A protein surface that mixes exposed hydrocarbon with charged groups sets a binder two tasks: covering the nonpolar atoms, and leaving the charges in contact with water or a suitable partner. The site considered here, on a CobQ/CobB/MinD/ParA nucleotide binding domain-containing protein from Sulfolobaceae, posed both. It comprised a loop containing prolines and arginines, strands bearing leucine and tyrosines, and a largely charged stretch of helix.

Target sequence: MSFYSNTIKFIQLLYLKKIISIGKFYILKITDSNMIYILGVKGGIGKTTFSIYFAKHLSSLGKKVLYIDCDYLSFGSLILGHKNIGLVREIENRLPPLSRSLEYISSFYVLKLFTDPLDSSKIYRLEEKIYNAFEKIKDLDIEYIILDSTVGLMPDDIIIKSLEKLSILEKGVYLTDIGSLNATIRYAKMWSNLQYKALVVNMVPPIPEELSEAISIVKNVYPYNMFNTIAIVPFDEELYNYNPSREIQNKRLNLILLSMLNNSDNIIIN

The binder was a 112-residue nanobody, beginning from this sequence: EVQLVESGGGLVQAGGSLRLSCVASGITLKNDINAWYRQPPGNERDWVATISPHYTLYADSVKGRFTVSRDNAKNTLYLQMNSLEPEDTATYYCWDGKADIWGQGTLVTVSS

Folding the sequences together gives this model.
Amino acid sequence: MSFYSNTIKFIQLLYLKKIISIGKFYILKITDSNMIYILGVKGGIGKTTFSIYFAKHLSSLGKKVLYIDCDYLSFGSLILGHKNIGLVREIENRLPPLSRSLEYISSFYVLKLFTDPLDSSKIYRLEEKIYNAFEKIKDLDIEYIILDSTVGLMPDDIIIKSLEKLSILEKGVYLTDIGSLNATIRYAKMWSNLQYKALVVNMVPPIPEELSEAISIVKNVYPYNMFNTIAIVPFDEELYNYNPSREIQNKRLNLILLSMLNNSDNIIIN
Amino acid sequence: EVQLVESGGGLVQAGGSLRLSCVASGITLKNDINAWYRQPPGNERDWVATISPHYTLYADSVKGRFTVSRDNAKNTLYLQMNSLEPEDTATYYCWDGKADIWGQGTLVTVSS
Repeated sequence: MSFYSNTIKFIQLLYLKKIISIGKFYILKITDSNMIYILGVKGGIGKTTFSIYFAKHLSSLGKKVLYIDCDYLSFGSLILGHKNIGLVREIENRLPPLSRSLEYISSFYVLKLFTDPLDSSKIYRLEEKIYNAFEKIKDLDIEYIILDSTVGLMPDDIIIKSLEKLSILEKGVYLTDIGSLNATIRYAKMWSNLQYKALVVNMVPPIPEELSEAISIVKNVYPYNMFNTIAIVPFDEELYNYNPSREIQNKRLNLILLSMLNNSDNIIIN
Repeated sequence: EVQLVESGGGLVQAGGSLRLSCVASGITLKNDINAWYRQPPGNERDWVATISPHYTLYADSVKGRFTVSRDNAKNTLYLQMNSLEPEDTATYYCWDGKADIWGQGTLVTVSS
């Protein structure tokens, strides 16, 4: 059975299953919370956009969501309107836990880790206090945690080890462009303990020749069997110029999220 | 002038209860993040509880025994302390996160 044939069948089924988009399925309690890492090895490939899109979409379904901005420049916090200091600076200033770093914005919680890049060098001496702050997140009854990662975040990072203690179910979305695909696959292999992995090739020019070439390149990923979902997301000006104050819908992002929520294998290339 | 004034401290026997109040003037507590801290004799100031419009959080040592609340009409923050233990002996401070100010503190002494 060819990769291409299975993709066509999935697309046809999705047109018939309009019901999924209206929220008719039930997600039974699986764990205390779900952790979704938004990962990548290159800047500017859409990690923040995907992270916020997923957080807003889950929140619109009535889920309790925490968005963690783990980027050293805190761009996601900025565009969401979180202008206070990050967790590292809060700890250094001996302020009440989560009093400045955690805000409730646009129907979900926003946790900002870094005020500026210099804070990233301080994590190693604050490990216990960072973990203790994350422990207080359990008291918020969070169902989904979306981590907007810094570029090249490693699974042995203190932040990741601290977060692993909070969740049993860990899922990853690996964002890449065509040029970084091989590096992203090698990077994804370093994450051996995730229960679900999605590979997302973003920003492909929406031209038939470019899409066909991207599909051909992505076929080389299939033999590895390491990804539950493989998706191509054509360049979309609304996603590129993302404005969280506007409600946007993107069928491919919705399908990626639904596949992760259902632990379903999927191939999203058209 | 902006200030926070704590009251309600005193001497209490173990197992007893106290209710601390923190009255704000010059600022409005509504929609702010507020917290209680305590400083045991000879020790550093420890976080006790936080309240915001969307959540409350407690230190592990007081969870289940203490309750933070806020009366927006009276512009007052409260800490209800039940099942007090000698380890709860401290000066208790309230804090407003928006103005980044502290009260002067109120002493709680829990005797055996």

Numbering runs sequentially along each chain and follows no antibody scheme. All structures were computed, and changes in binding were judged by a structure prediction model, without laboratory measurement.

In the starting design, binder Ala35, Tyr37, Trp47 and Trp95 gathered around target Pro96. The binder's CDR2 loop reached the strands and helix, while its Asp60 and Lys63 formed salt bridges with target Lys136 and Asp139, respectively. This design served as the initial running best.

## Candidate 1: I33N/L57T

The predicted effect of I33N/L57T was strongly negative. Binder Ile33, in CDR1, had rested against target Ser99, and Leu57, in CDR2, against target Leu98, Lys136 and Leu140. Both replacements put polar groups where hydrocarbon had been, which may have made burial more costly. The model could not place this candidate reliably, and the pairing left each replacement's share unknown.

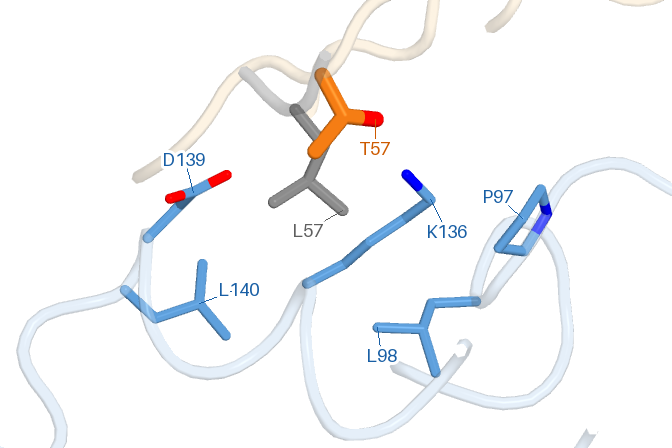
L57T is shown near target Leu98, Lys136 and Leu140, with the old side chain in gray, the new one in orange and target residues in blue. The close-ups each come from a single predicted structure, whose polar contacts are dashed; the text follows the consensus of the predictions, so the two can differ.

## Candidate 2: L57K

L57K made the nanobody much less likely to bind, by the model. No dependable arrangement of the complex emerged. A lysine in place of binder Leu57 would bring a positive charge between target Leu98 and Leu140 and close to target Lys136, so desolvation and repulsion were both plausible costs.

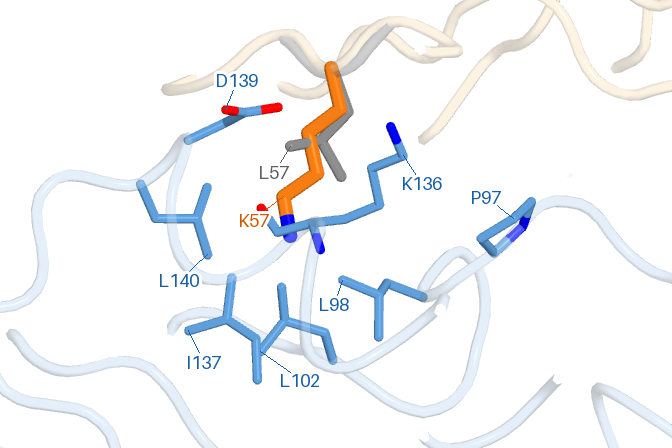
L57K, laid onto the earlier design's pose, appears with target Leu98, Lys136, Asp139 and Leu140.

## Candidate 3: Y55F

For Y55F the predicted effect was positive, and the candidate became the running best. Binder Tyr55, in CDR2, had lain against target Leu102, Tyr109 and Leu140. Phenylalanine stayed against the leucines, although its contact with Tyr109 lapsed, as did that of binder Leu57 with target Leu140. The gain therefore did not reflect additional contacts; a ring without a hydroxyl may simply have been easier to bury among leucines.

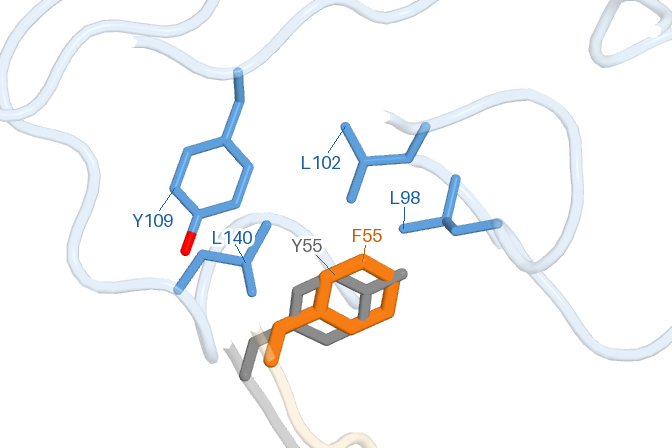
Y55F is drawn with target Leu98, Leu102, Tyr109 and Leu140.

## Candidate 4: T28S

By the model, T28S left the design more likely to bind, and it was carried forward. The replacement removed a methyl group from CDR1. Neither threonine nor serine touched the target consistently, so the contacts offered no explanation.

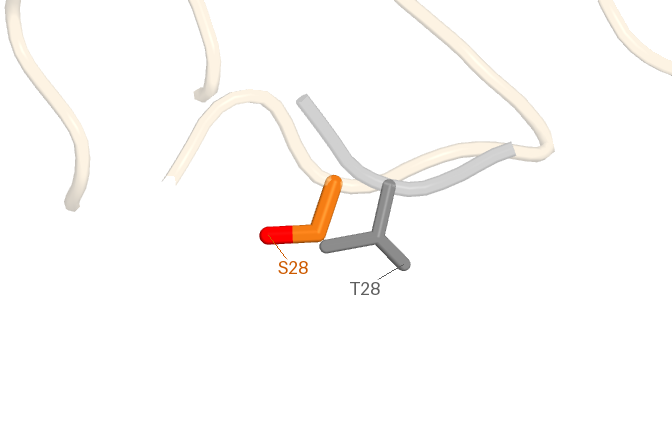
T28S is shown with no target residue near enough to be drawn.

## Candidate 5: T50V

T50V had a large negative predicted effect. Binder Thr50, in CDR2, had only grazed target Pro96 and Pro97, yet with valine the model found no convincing placement. The two side chains are nearly the same shape and differ by a hydroxyl versus a methyl. This suggested that the hydroxyl mattered, either near the target backbone or within the nanobody itself.

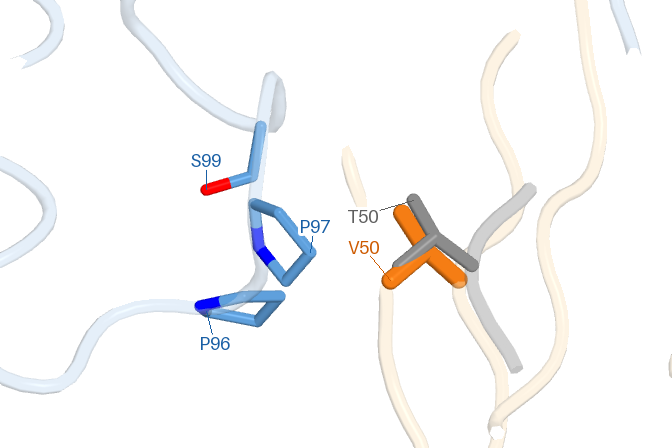
T50V is seen beside target Pro96, Pro97 and Ser99.

## Candidate 6: L57A

With L57A, binding became far less likely in the model. In the running best, binder Leu57 leaned on target Leu98 and Lys136, whereas the alanine variant had no trustworthy pose. Alanine introduced neither charge nor polarity, so the likeliest reading was that a lone methyl left too much space unfilled.

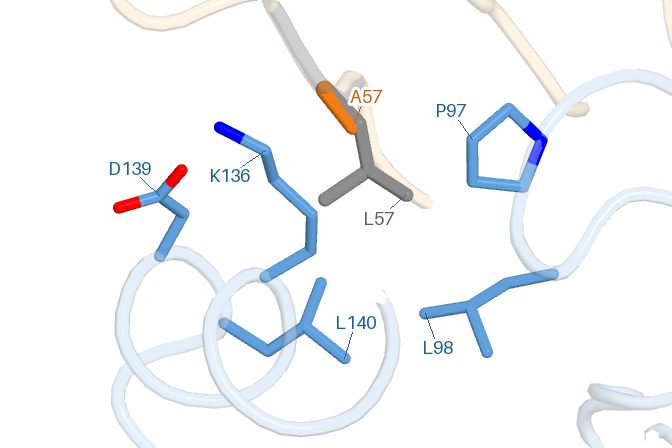
L57A is laid onto the earlier design's pose, near target Leu98, Lys136 and Leu140.

## Candidate 7: I33V/A59G

The pair I33V/A59G had a positive predicted effect and gave a new running best. Binder Val33 met target Ser99 as isoleucine had, while Gly59, in CDR2, brushed target Lys136 as lightly as alanine had. Each replacement removed one carbon, perhaps easing the fit, but the unchanged contacts neither explained the gain nor showed which was responsible.

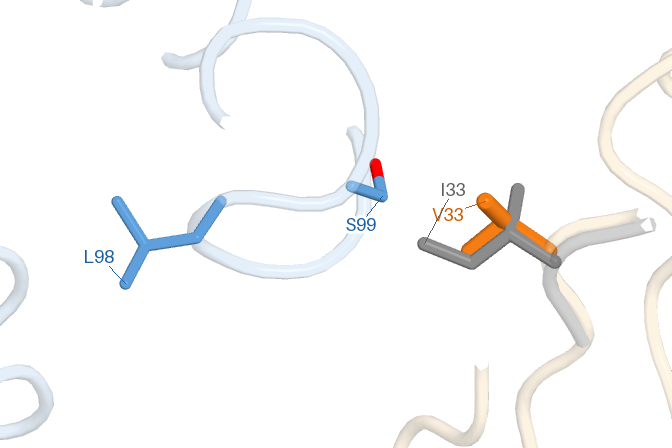
I33V is shown next to target Leu98 and Ser99.

## Candidate 8: A35V

The A35V candidate was less likely to bind, by the model. Binder position 35, in CDR1, touched target Pro96 both before and after. Because the binder's aromatic side chains already surrounded that proline, valine's extra methyl groups may have crowded the space without reaching a new partner.

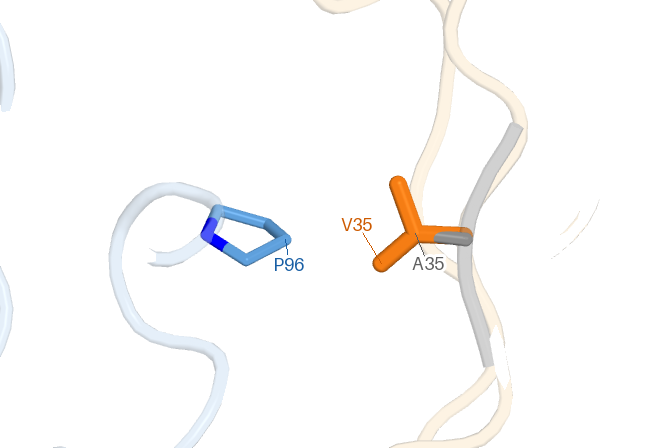
A35V is drawn against target Pro96.

## Candidate 9: V33S

V33S was predicted to have a negative effect. Binder Ser33 kept valine's contact with target Ser99 and added a hydrogen bond to its backbone, and binder Thr50 also came against Ser99. A new hydrogen bond must repay the loss of bonds to water, and this one apparently did not make up for giving up valine's nonpolar bulk.

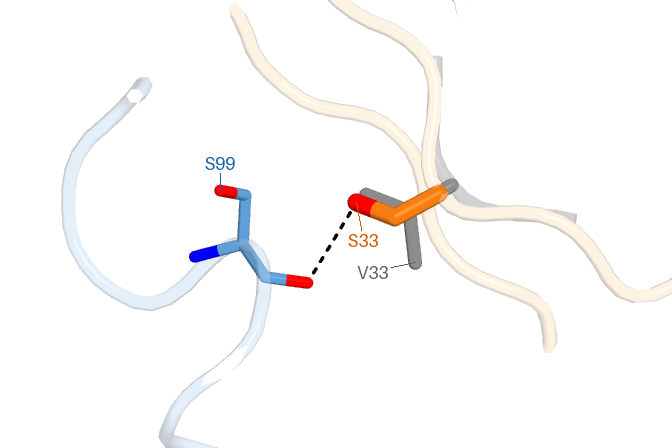
V33S appears alongside target Ser99.

## Candidate 10: L57V/Y58F

Together, L57V/Y58F made binding more likely, by the model, and both passed into the running best. Binder Val57 retained target Leu98 and Lys136 but did not reach Leu140, which Leu57 had been touching in the preceding best design. Neighboring Phe58 preserved the hydrogen bond to target Lys136, which came from the binder backbone and needed no tyrosine hydroxyl.

Elsewhere, binder Thr50 gained a hydrogen bond to the backbone of target Pro97 and a contact with Ser99, while binder Phe55 reached target Leu98. CDR2 may have settled more closely against the target loop, although neither replacement could be credited alone.

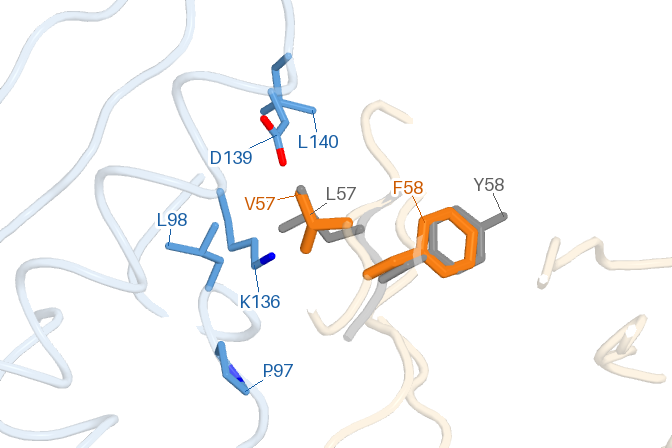
L57V and Y58F are shown with target Pro97, Leu98, Lys136, Asp139 and Leu140.

## Candidate 11: A35G/G59D

A sharply negative predicted effect followed A35G/G59D. Binder Ala35 had touched target Pro96, and Gly59 had skimmed target Lys136; the new complex was too uncertain to interpret. Glycine removed the methyl available to meet the proline, while aspartate added bulk and charge beside the binder's own Asp60. Either could have caused the loss.

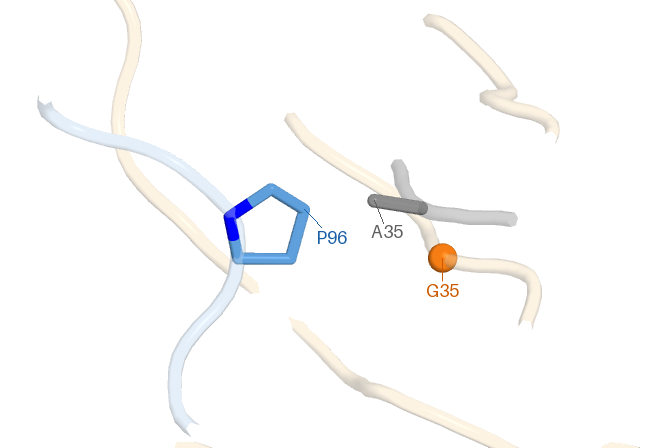
A35G is pictured near target Pro96.

## Candidate 12: F55Y

The reversion F55Y was less likely to bind than the running best, by the model. Binder Phe55 had by then been nestled among target Leu98, Leu102, Tyr109 and Leu140. Tyrosine lost the packing against Leu98 but formed hydrogen bonds to the backbone of Leu98 and Leu102. Phenylalanine had thus been preferred in two different backgrounds, suggesting that burying the hydroxyl cost more than its bonds returned.

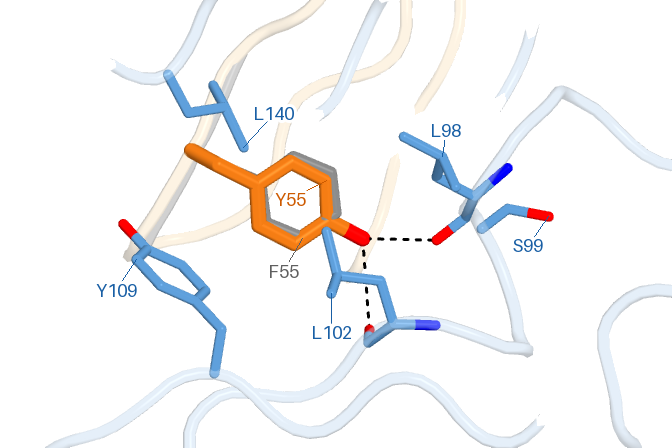
F55Y is displayed among target Leu98, Ser99, Leu102, Tyr109 and Leu140.

## Candidate 13: T50Q/G97S

T50Q/G97S was much less likely to bind, according to the model. Binder Gln50 kept threonine's hydrogen bond to the backbone of target Pro97 and its contact with Ser99, and also pressed on Pro96. In CDR3, binder Gly97 had made a backbone hydrogen bond to target Arg100, whereas serine made no lasting contact.

Binder Ala35 also lost target Pro96, binder Trp47 lost target Lys136, and binder His54 lost its backbone hydrogen bond to target Tyr109. Such scattered losses suggested that added bulk at one or both positions had shifted the nanobody.

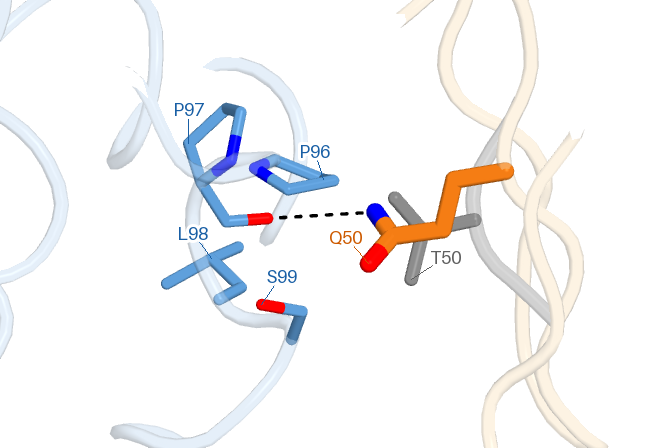
T50Q is drawn with target Pro96, Pro97, Leu98 and Ser99.

## Candidate 14: F55L/G97D

For F55L/G97D, the predicted effect was large and negative. The model gave no reliable pose. Leucine at binder position 55 may have covered target Leu98, Leu102, Tyr109 and Leu140 less fully than the ring did. Aspartate at binder position 97 might have paired with target Arg100, but could also have disturbed glycine's backbone hydrogen bond to it. The two effects could not be separated.

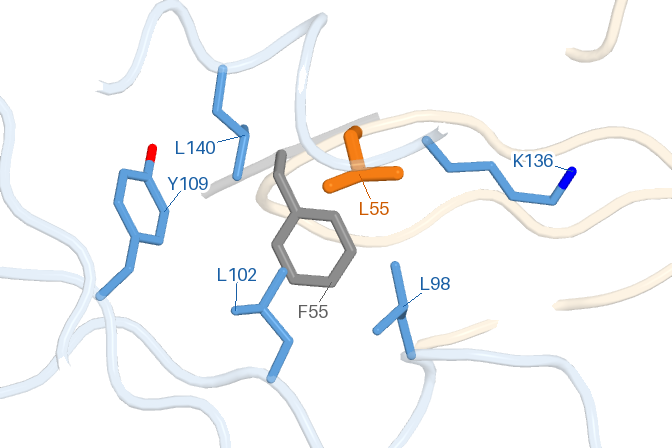
F55L is shown with target Leu98, Leu102, Tyr109 and Leu140.

## What the site favored

The best design overall was candidate 10, carrying T28S/I33V/Y55F/L57V/Y58F/A59G. By the model it was far more likely to bind than the starting nanobody, and its interface was predicted with confidence.

Final sequence: EVQLVESGGGLVQAGGSLRLSCVASGISLKNDVNAWYRQPPGNERDWVATISPHFTVFGDSVKGRFTVSRDNAKNTLYLQMNSLEPEDTATYYCWDGKADIWGQGTLVTVSS

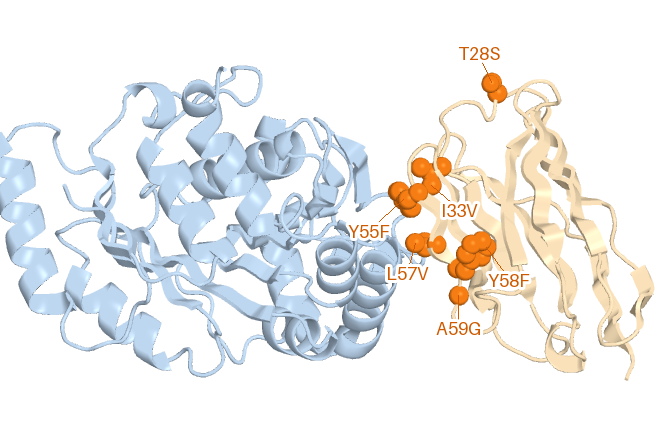
The whole final complex is shown with the target in pale blue, the binder in pale orange and the side chains that differ from the start as orange spheres.

The predictions favored nonpolar side chains of well-matched size. On the binder, these were phenylalanine at 55 against the target's leucines and Tyr109, valine or leucine at 57 against target Leu98 and Lys136, valine at 33 against target Ser99, and alanine at 35 against target Pro96. Binder Tyr37, Trp47 and Trp95 completed the setting for that proline, although they were never varied.

The favored design's polar contacts included binder Thr50 bonding to the backbone of target Pro97, and backbone hydrogen bonds from binder His54, Phe58 and Gly97 to target Tyr109, Lys136 and Arg100, respectively. Binder Asp60 and Lys63, also never varied, paired with target Lys136 and Asp139.

The predictions argued against lysine or alanine at binder position 57, valine at 35 or 50, and hydroxyl-bearing side chains at 33 or 55, even when these made new hydrogen bonds. They also advised caution over replacing binder Gly97, though that evidence came only from paired replacements.